Trials of a designed binder for HypA

The target is the hydrogenase maturation factor HypA from Prosthecochloris.

Target sequence: MHEMSIALSVVDAITARAREEQAEKVTAIELVAGKLSGVEIESLKFCFSAAVRGTIMEDAELMVTVPLSEGLCEVCGERFAVDGYYTQCPSCGSYKVRIVSGKELSIRSITLE

Starting binder, 70 residues: QTINIDLELPNPYAEFMQEFSQLFASIMDELAEIKRKKYGKKFDYEKFAKQAPELYEKLKKELPDLLFNQ

Every structure and every binding outcome below was computed from predicted interfaces; nothing has been measured in a laboratory.

Q: Can you please tell me, is the variant with leucine 7 to phenylalanine (strand 2), methionine 17 to glycine and phenylalanine 24 to alanine (both helix 1) better, worse or the same as the starting design for binding the target?

A: Far worse, by prediction. In the starting design, Leu7 pairs with the target's Ile107 through its backbone, Met17 packs against the target's Tyr85, and Phe24 packs against its Tyr86. With the changes, the model no longer settles on one arrangement, so no new contacts can be read. A likely reason is that two bulky greasy side chains shrink at once, though the three changes can't be separated. The starting design remains the best so far.

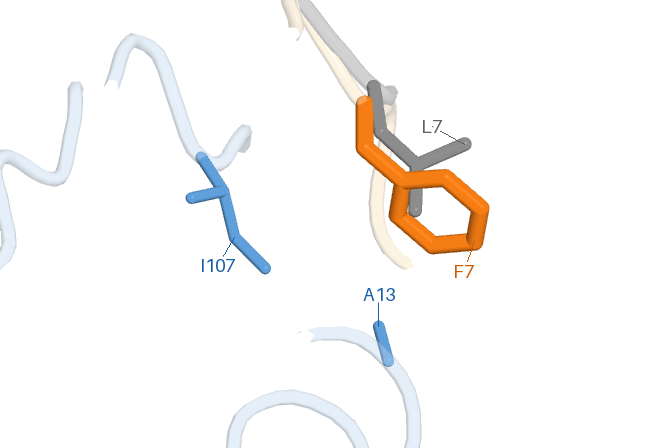
Leucine 7 to phenylalanine near the target's Ala13 and Ile107, with the old side chain gray, the new one orange and the target's residues blue. In every panel, a dashed line is a polar contact in that particular model; the description keeps to bonds found in a majority of the models.

Q: I am working through a panel of designs and would really appreciate your view: do glutamine 1 to arginine (strand 1), leucine 7 to glutamate (strand 2) and alanine 49 to lysine (helix 2) make the binder stick better to the target?

A: No, predicted binding stays roughly where it was. Arg1 keeps the backbone hydrogen bond to the target's Leu112 and adds a salt bridge to its Glu21, plus a hydrogen bond to that residue's backbone. Glu7 keeps the backbone pairing with the target's Ile107, and Lys49 makes only slight contact with its Gln88 and Tyr95. The new charge pair looks favorable, but the contacts don't show why the total fails to move. None of the three is carried forward.

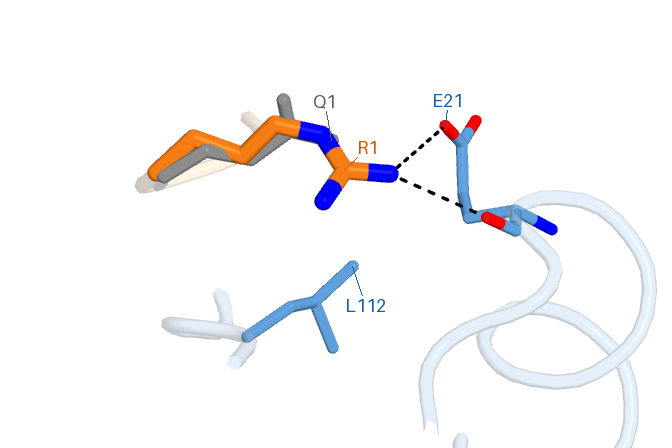
Glutamine 1 to arginine, with the target's Glu21 and Leu112.

Q: Summarise the binding consequence of changing leucine 7 to tyrosine (strand 2), aspartate 29 to glutamate (helix 1) and phenylalanine 68 to glutamine (helix 2).

A: Essentially unaltered binding, as modelled. Tyr7 holds the backbone pairing with the target's Ile107 and now also packs against its Ala13 and Ile107. Glu29 packs against the target's Lys96, which Asp29 only grazed, and Gln68 adds little. Meanwhile Ile5 loses its packing on the target's Ile110, and Ala14 its packing on Lys103. Gains and losses may simply offset each other. The starting design is still the one to beat.

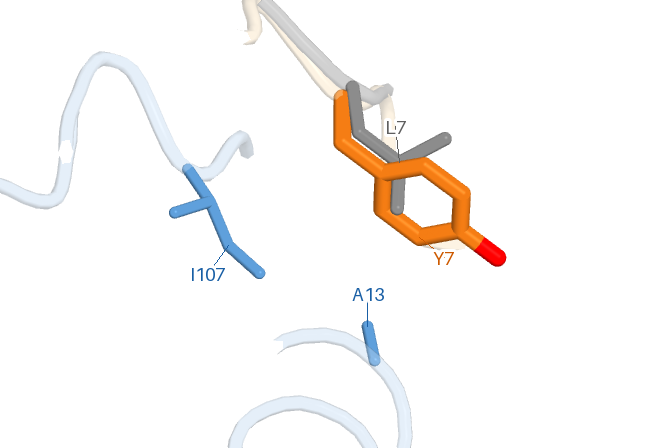
Leucine 7 to tyrosine, with the target's Ala13 and Ile107.

Q: If we swap in glutamine 1 to arginine (strand 1) together with proline 53 to glutamate (helix 2), does the binder hold onto the target any differently?

A: Yes, it is predicted to hold on better. Arg1 again forms the salt bridge with the target's Glu21 while keeping its backbone bond to Leu112. Glu53 still packs on the target's Tyr86 and Tyr95, as Pro53 did, and gains a hydrogen bond to Tyr95. Opposite charges at position 1 and a polar partner for a tyrosine at 53 both fit, but the trial doesn't divide the credit. Both changes are carried forward in the new best design.

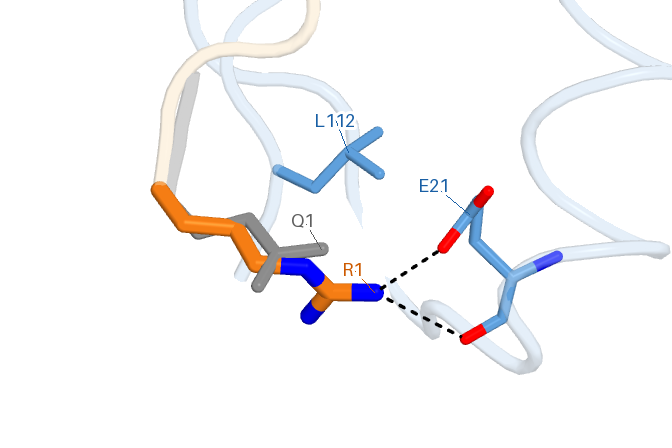
Glutamine 1 to arginine beside the target's Glu21 and Leu112, in the variant that also changes position 53.

Q: Would you expect leucine 7 to glutamate (strand 2), alanine 25 to glycine (helix 1) and proline 64 to valine (helix 2) to loosen this binder's hold on the target?

A: No, the predicted hold is about unchanged. Glu7 keeps the backbone pairing with the target's Ile107. Gly25, lacking a side chain, only grazes Tyr86 and Tyr95, where Ala25 packed. Residue 64 has no steady contact before or after. Elsewhere, Gln22 gains a hydrogen bond to the target's Glu74, while Glu53 loses its bond to Tyr95. Again, a balance of gains and losses is plausible. The best design so far stays as it was.

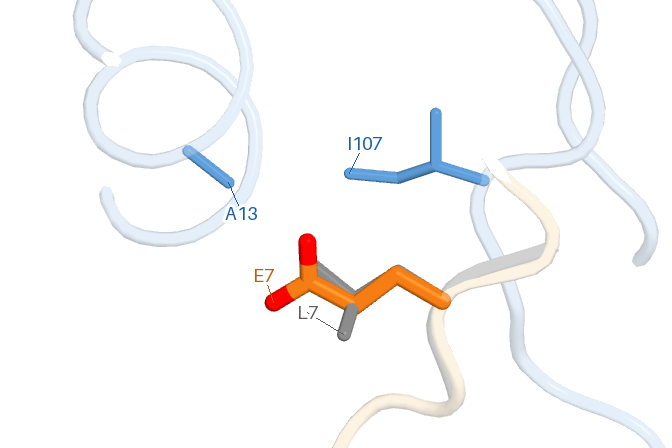
Leucine 7 to glutamate, with the target's Ala13 and Ile107.

Q: Can you please tell me, is the variant with glutamine 18 to tryptophan and glutamine 22 to glutamate, both in helix 1, better, worse or the same as the best design so far?

A: Worse, by prediction. Gln18 hydrogen-bonds to the target's Lys103; Trp18 instead packs on its Tyr85, Arg98 and Ile99. Glu22 loses the light touch Gln22 had on Glu74 and Arg98. Placing a negative charge near the target's Glu74 is probably unhelpful, and the large tryptophan gives up a polar contact, but the two effects can't be told apart. Neither change is kept.

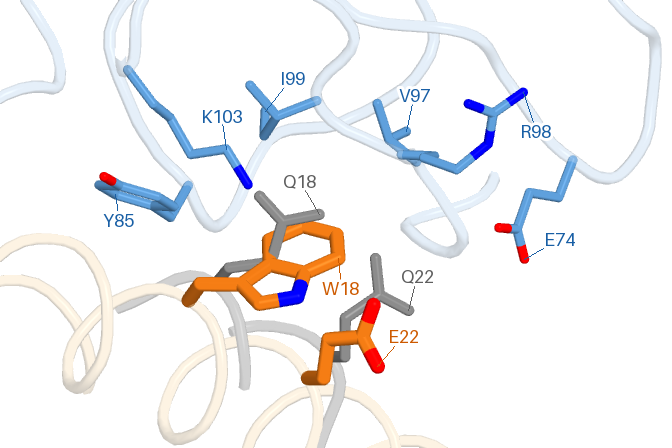
Glutamine 18 to tryptophan and glutamine 22 to glutamate, with the target's Glu74, Tyr85, Val97, Arg98, Ile99 and Lys103.

Q: I would appreciate your view on another: do alanine 25 to glycine and methionine 28 to phenylalanine (both helix 1), with proline 64 to valine (helix 2), make the binder stick better to the target?

A: Yes, predicted binding improves. Met28 only brushes the target's Tyr86, whereas Phe28 packs on its Tyr95. Gly25 makes lighter contact than alanine did, and Val64 touches nothing steadily. Gln18 now packs on Ile99 and bonds to its backbone, and Gln22 bonds to Glu74, although Glu53 loses its contacts with Tyr95. Since the glycine and valine earlier came with no gain alongside Glu7, the aromatic Phe28 is the likeliest source, though not a proven one. All three changes are carried forward.

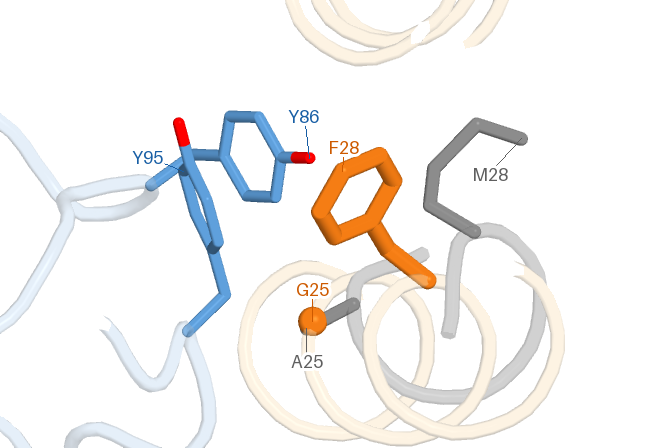
Alanine 25 to glycine and methionine 28 to phenylalanine, with the target's Tyr86 and Tyr95.

Q: Summarise the binding consequence of changing arginine 1 to histidine (strand 1), proline 10 to aspartate (the loop after strand 2) and serine 21 to leucine (helix 1).

A: Strongly reduced binding, as predicted. His1 keeps the backbone bond to the target's Leu112 and packs on it, but the salt bridge and hydrogen bond to Glu21 are gone. Asp10 grazes Leu105 as proline did, and Leu21 packs on Tyr86 as well as Tyr85. Losing the charge pair probably contributes, but three changes share the result. The best design so far keeps Arg1.

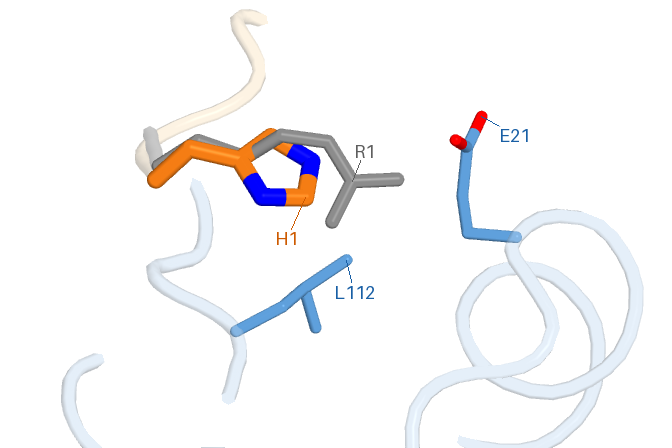
Arginine 1 to histidine, with the target's Glu21 and Leu112.

Q: If we swap in isoleucine 5 to valine (loop between the strands), leucine 7 to isoleucine (strand 2) and phenylalanine 28 to methionine (helix 1), does the binder hold on any differently?

A: Yes, it is predicted to lose hold. Val5 and Ile7 keep their backbone bonds to the target's Arg108 and Ile107 and even pack on more residues. Met28, however, only brushes Tyr86, where Phe28 packs on Tyr95, and Asp29 loses its packing on Ser94. Loss of the aromatic ring may outweigh the added strand contacts. None of this is carried forward.

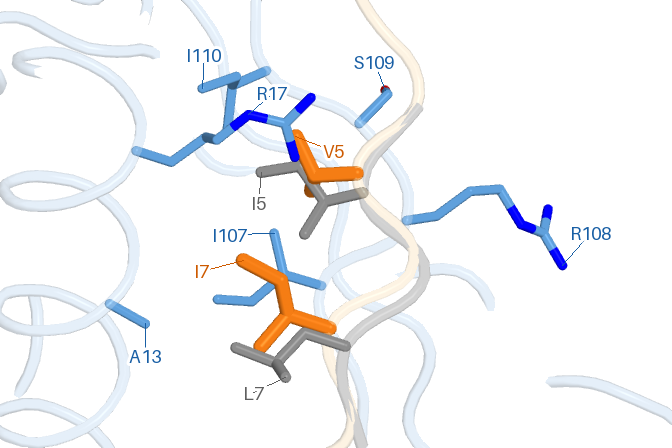
Isoleucine 5 to valine and leucine 7 to isoleucine, with the target's Ala13, Arg17, Ile107, Arg108, Ser109 and Ile110.

Q: Would you expect phenylalanine 24 to lysine, phenylalanine 28 to leucine (both helix 1) and tyrosine 45 to leucine (helix 2) to loosen this binder's hold on the target?

A: Yes, by a large predicted margin. Lys24 still packs on the target's Tyr86, and Leu28 on Tyr86 and Tyr95, but Leu45 can't replace Tyr45's hydrogen bond to Gln88. Three aromatic rings vanish together, which probably costs favorable packing and polarity, without showing which matters most. The best design so far is unchanged.

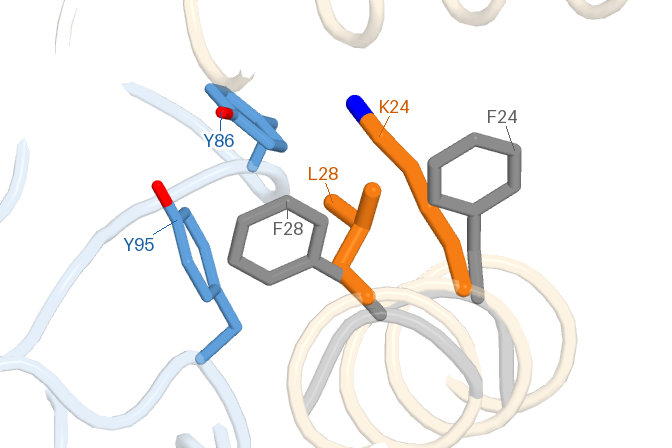
Phenylalanine 24 to lysine and phenylalanine 28 to leucine, with the target's Tyr86 and Tyr95.

Q: Can you please tell me, is the variant with glutamate 8 to isoleucine (strand 2) and tyrosine 45 to arginine (helix 2) better, worse or the same as the best design so far?

A: About the same, by prediction. Ile8 grazes the target's Leu105 and Ser106 just as Glu8 does. Arg45 gives up the bond to Gln88 but makes one to the backbone of Gly93. One polar contact seems to stand in for another. Neither change is adopted.

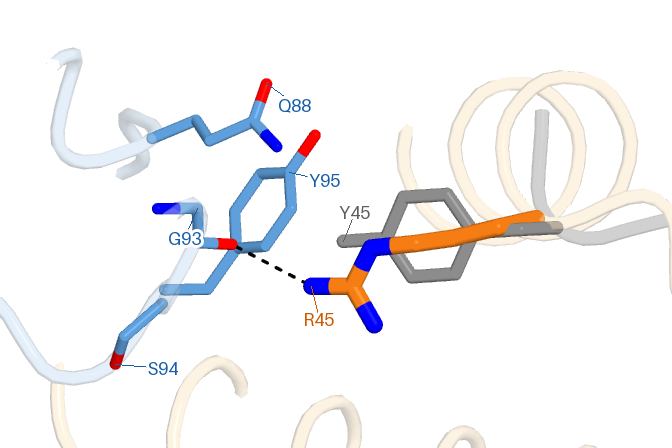
Tyrosine 45 to arginine, with the target's Gln88, Gly93, Ser94 and Tyr95.

Q: And do leucine 7 to glutamine (strand 2) and phenylalanine 28 to tyrosine (helix 1) make the binder stick better to the target?

A: No, predicted binding stays roughly level. Gln7 keeps the backbone pairing with the target's Ile107, and Tyr28 still packs on Tyr95. Tyr45 loses its bond to Gln88, at no clear cost. Tyrosine retains an aromatic ring, which may be why position 28 accepts it. The best design so far keeps Leu7 and Phe28.

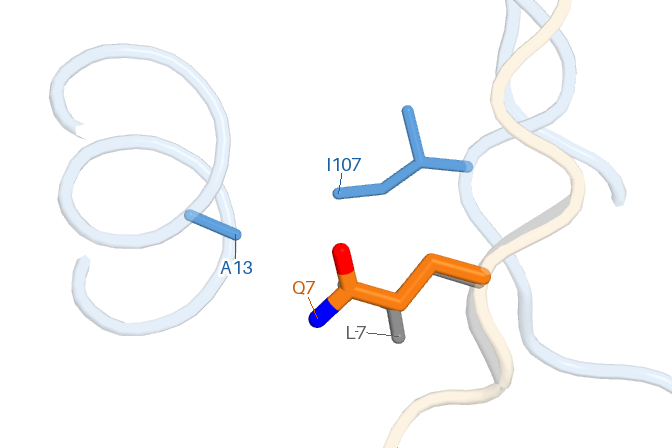
Leucine 7 to glutamine, with the target's Ala13 and Ile107.

Q: Summarise the binding consequence of changing leucine 9 to valine (the loop after strand 2), serine 26 to glutamine (helix 1) and tyrosine 56 to leucine (helix 2).

A: Much reduced binding, as modelled. Val9 keeps its backbone bond to the target's Leu105 but trades packing on Ile107 for Ser106. Gln26 still packs on Lys96, and Leu56 on Tyr86. Further off, Gln18 and Gln22 lose their hydrogen bonds, and Phe24 its packing on Tyr86. The smaller valine and the missing tyrosine ring are possible causes, but the trial doesn't separate them. Nothing is carried forward.

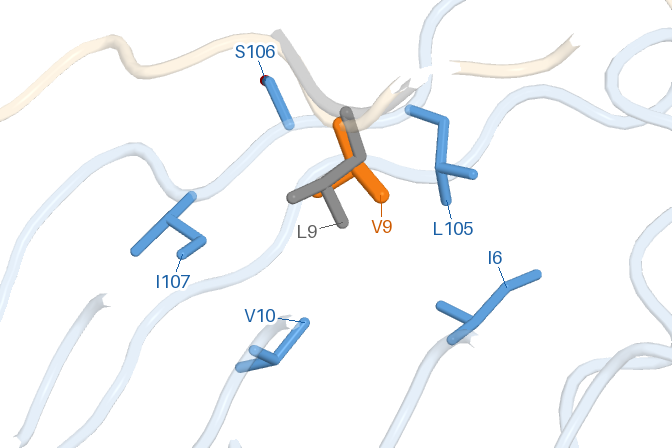
Leucine 9 to valine, with the target's Ile6, Val10, Leu105, Ser106 and Ile107.

Q: If we swap in glutamate 8 to tryptophan (strand 2), leucine 9 to tyrosine (the following loop) and phenylalanine 28 to methionine (helix 1), does the binder hold on any differently?

A: Yes, it is predicted to lose hold. Trp8 packs on the target's Glu104, and Tyr9 on Ser9 and Leu105 while keeping its backbone bond to Leu105. Tyr9 no longer packs on Ile107, and Met28 again only brushes Tyr86. Losing the ring at 28 is a plausible part of the cost. The best design so far stands.

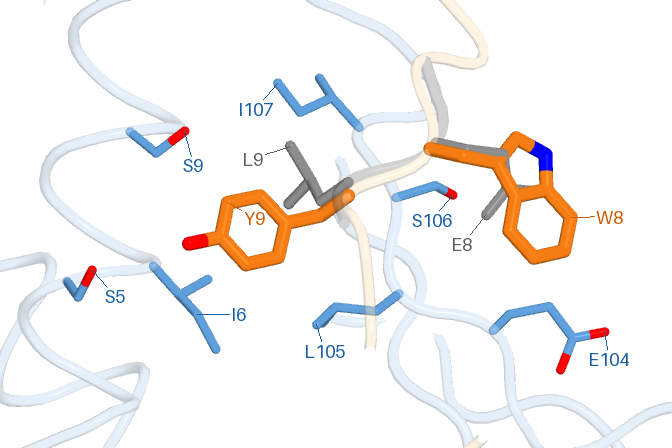
Glutamate 8 to tryptophan and leucine 9 to tyrosine, with the target's Ser5, Ile6, Ser9, Glu104, Leu105, Ser106 and Ile107.

Q: Would you expect glutamate 8 to aspartate (strand 2) and phenylalanine 28 to leucine (helix 1) to loosen this binder's hold on the target?

A: Yes, the prediction is a looser hold. Asp8 grazes the target's Leu105 and Ser106 as before, and Leu28 packs on both Tyr86 and Tyr95. The contact list therefore doesn't explain the loss; leucine's lack of an aromatic ring is one possibility. Both changes are dropped.

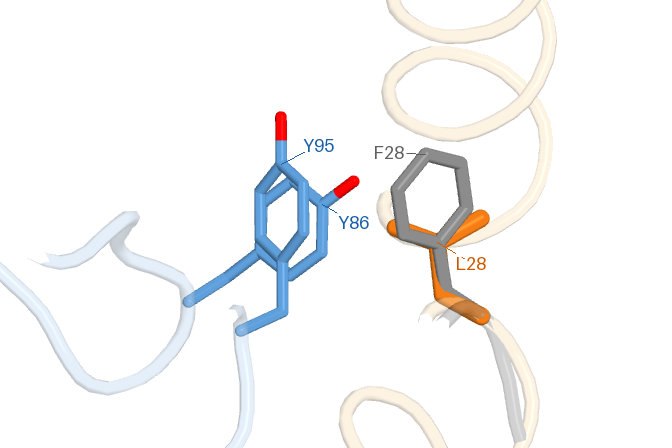
Phenylalanine 28 to leucine, with the target's Tyr86 and Tyr95.

Q: Can you please tell me, is the variant with threonine 2 to leucine (strand 1), alanine 14 to tyrosine (helix 1) and alanine 49 to tryptophan (helix 2) better, worse or the same as the best design so far?

A: Far worse, by prediction. Thr2 hydrogen-bonds to the target's Thr111; Leu2 can't, and packs on Ser109 instead. Tyr14 gains packing on Tyr85 and Lys103, and Trp49 on Tyr95, yet Gln18 loses its contacts with Ile99. Swapping a polar side chain for a greasy one at position 2 may hurt, as may the added bulk. The best design so far is retained.

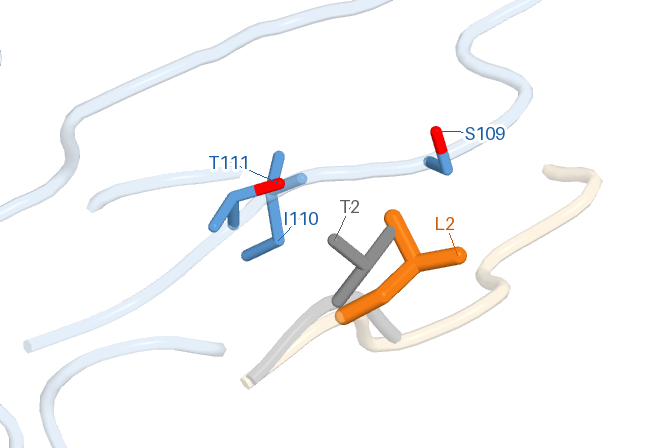
Threonine 2 to leucine, with the target's Ser109, Ile110 and Thr111.

Q: Do aspartate 29 to glutamate (helix 1) and alanine 52 to valine (helix 2) make the binder stick better to the target?

A: No, predicted binding gets worse. Glu29 keeps the hydrogen bonds to the target's Ser94 and the backbone of Tyr95, and packing on Lys96, but loses its packing on Ser94 and Tyr95. Val52 grazes Tyr86 as alanine did. Gln18 and Gln22 also lose their contacts with Ile99 and Glu74. Glutamate's extra length may suit this spot less well, but the cause isn't isolated. Neither change is kept.

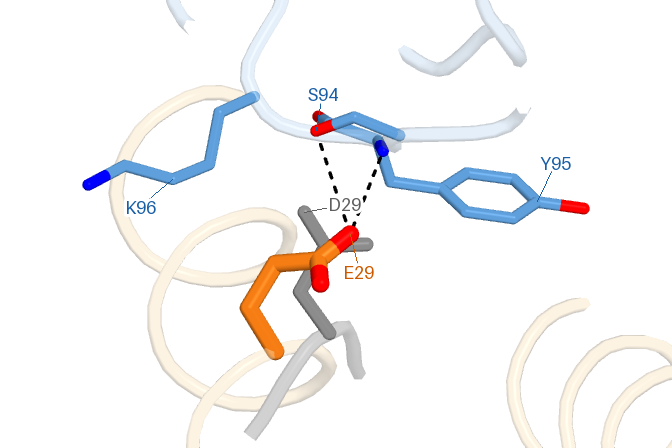
Aspartate 29 to glutamate, with the target's Ser94, Tyr95 and Lys96.

The overall best is the design carrying glutamine 1 to arginine, alanine 25 to glycine, methionine 28 to phenylalanine, proline 53 to glutamate and proline 64 to valine. It is predicted to bind far better than the starting design.

Final binder: RTINIDLELPNPYAEFMQEFSQLFGSIFDELAEIKRKKYGKKFDYEKFAKQAEELYEKLKKELVDLLFNQ

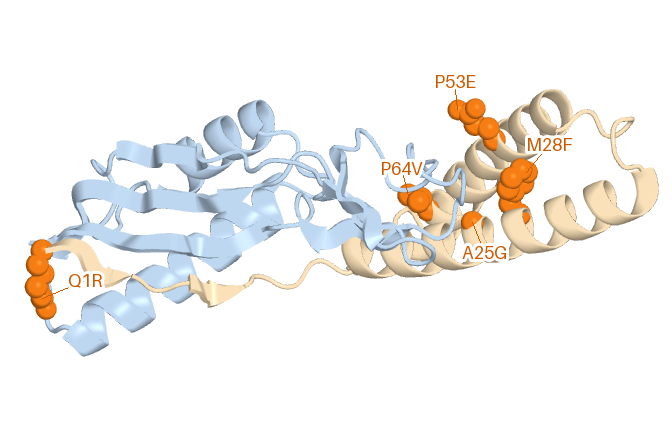
The whole final complex, with the target pale blue, the binder pale orange and the side chains that differ from the start shown as orange spheres.

What does this target want from a binder? The predictions favor a strand whose backbone pairs with the target's stretch from Leu105 to Leu112. At position 1, they favor a positive charge facing Glu21, though arginine never appears alone. Position 2 suits a small polar residue near Thr111. Position 7 tolerates glutamate, tyrosine or glutamine, since its steady contact is through the backbone. Leucine is the safer choice at 9, as valine and tyrosine appear only in weaker variants.

On helix 1, position 28 favors an aromatic side chain against Tyr95: phenylalanine and tyrosine fare alike, while every return to methionine or leucine comes with a loss, always beside other changes. Keep Phe24 near Tyr86, polar glutamines at 18 and 22, and Asp29 near Ser94 and Tyr95. On helix 2, position 45 favors a side chain able to hydrogen-bond, tyrosine or arginine, and Tyr56 is best left in place. Avoid negative charge near Glu74, and avoid trading these aromatic or polar contacts for plain greasy bulk. Extra contacts alone don't ensure a better prediction.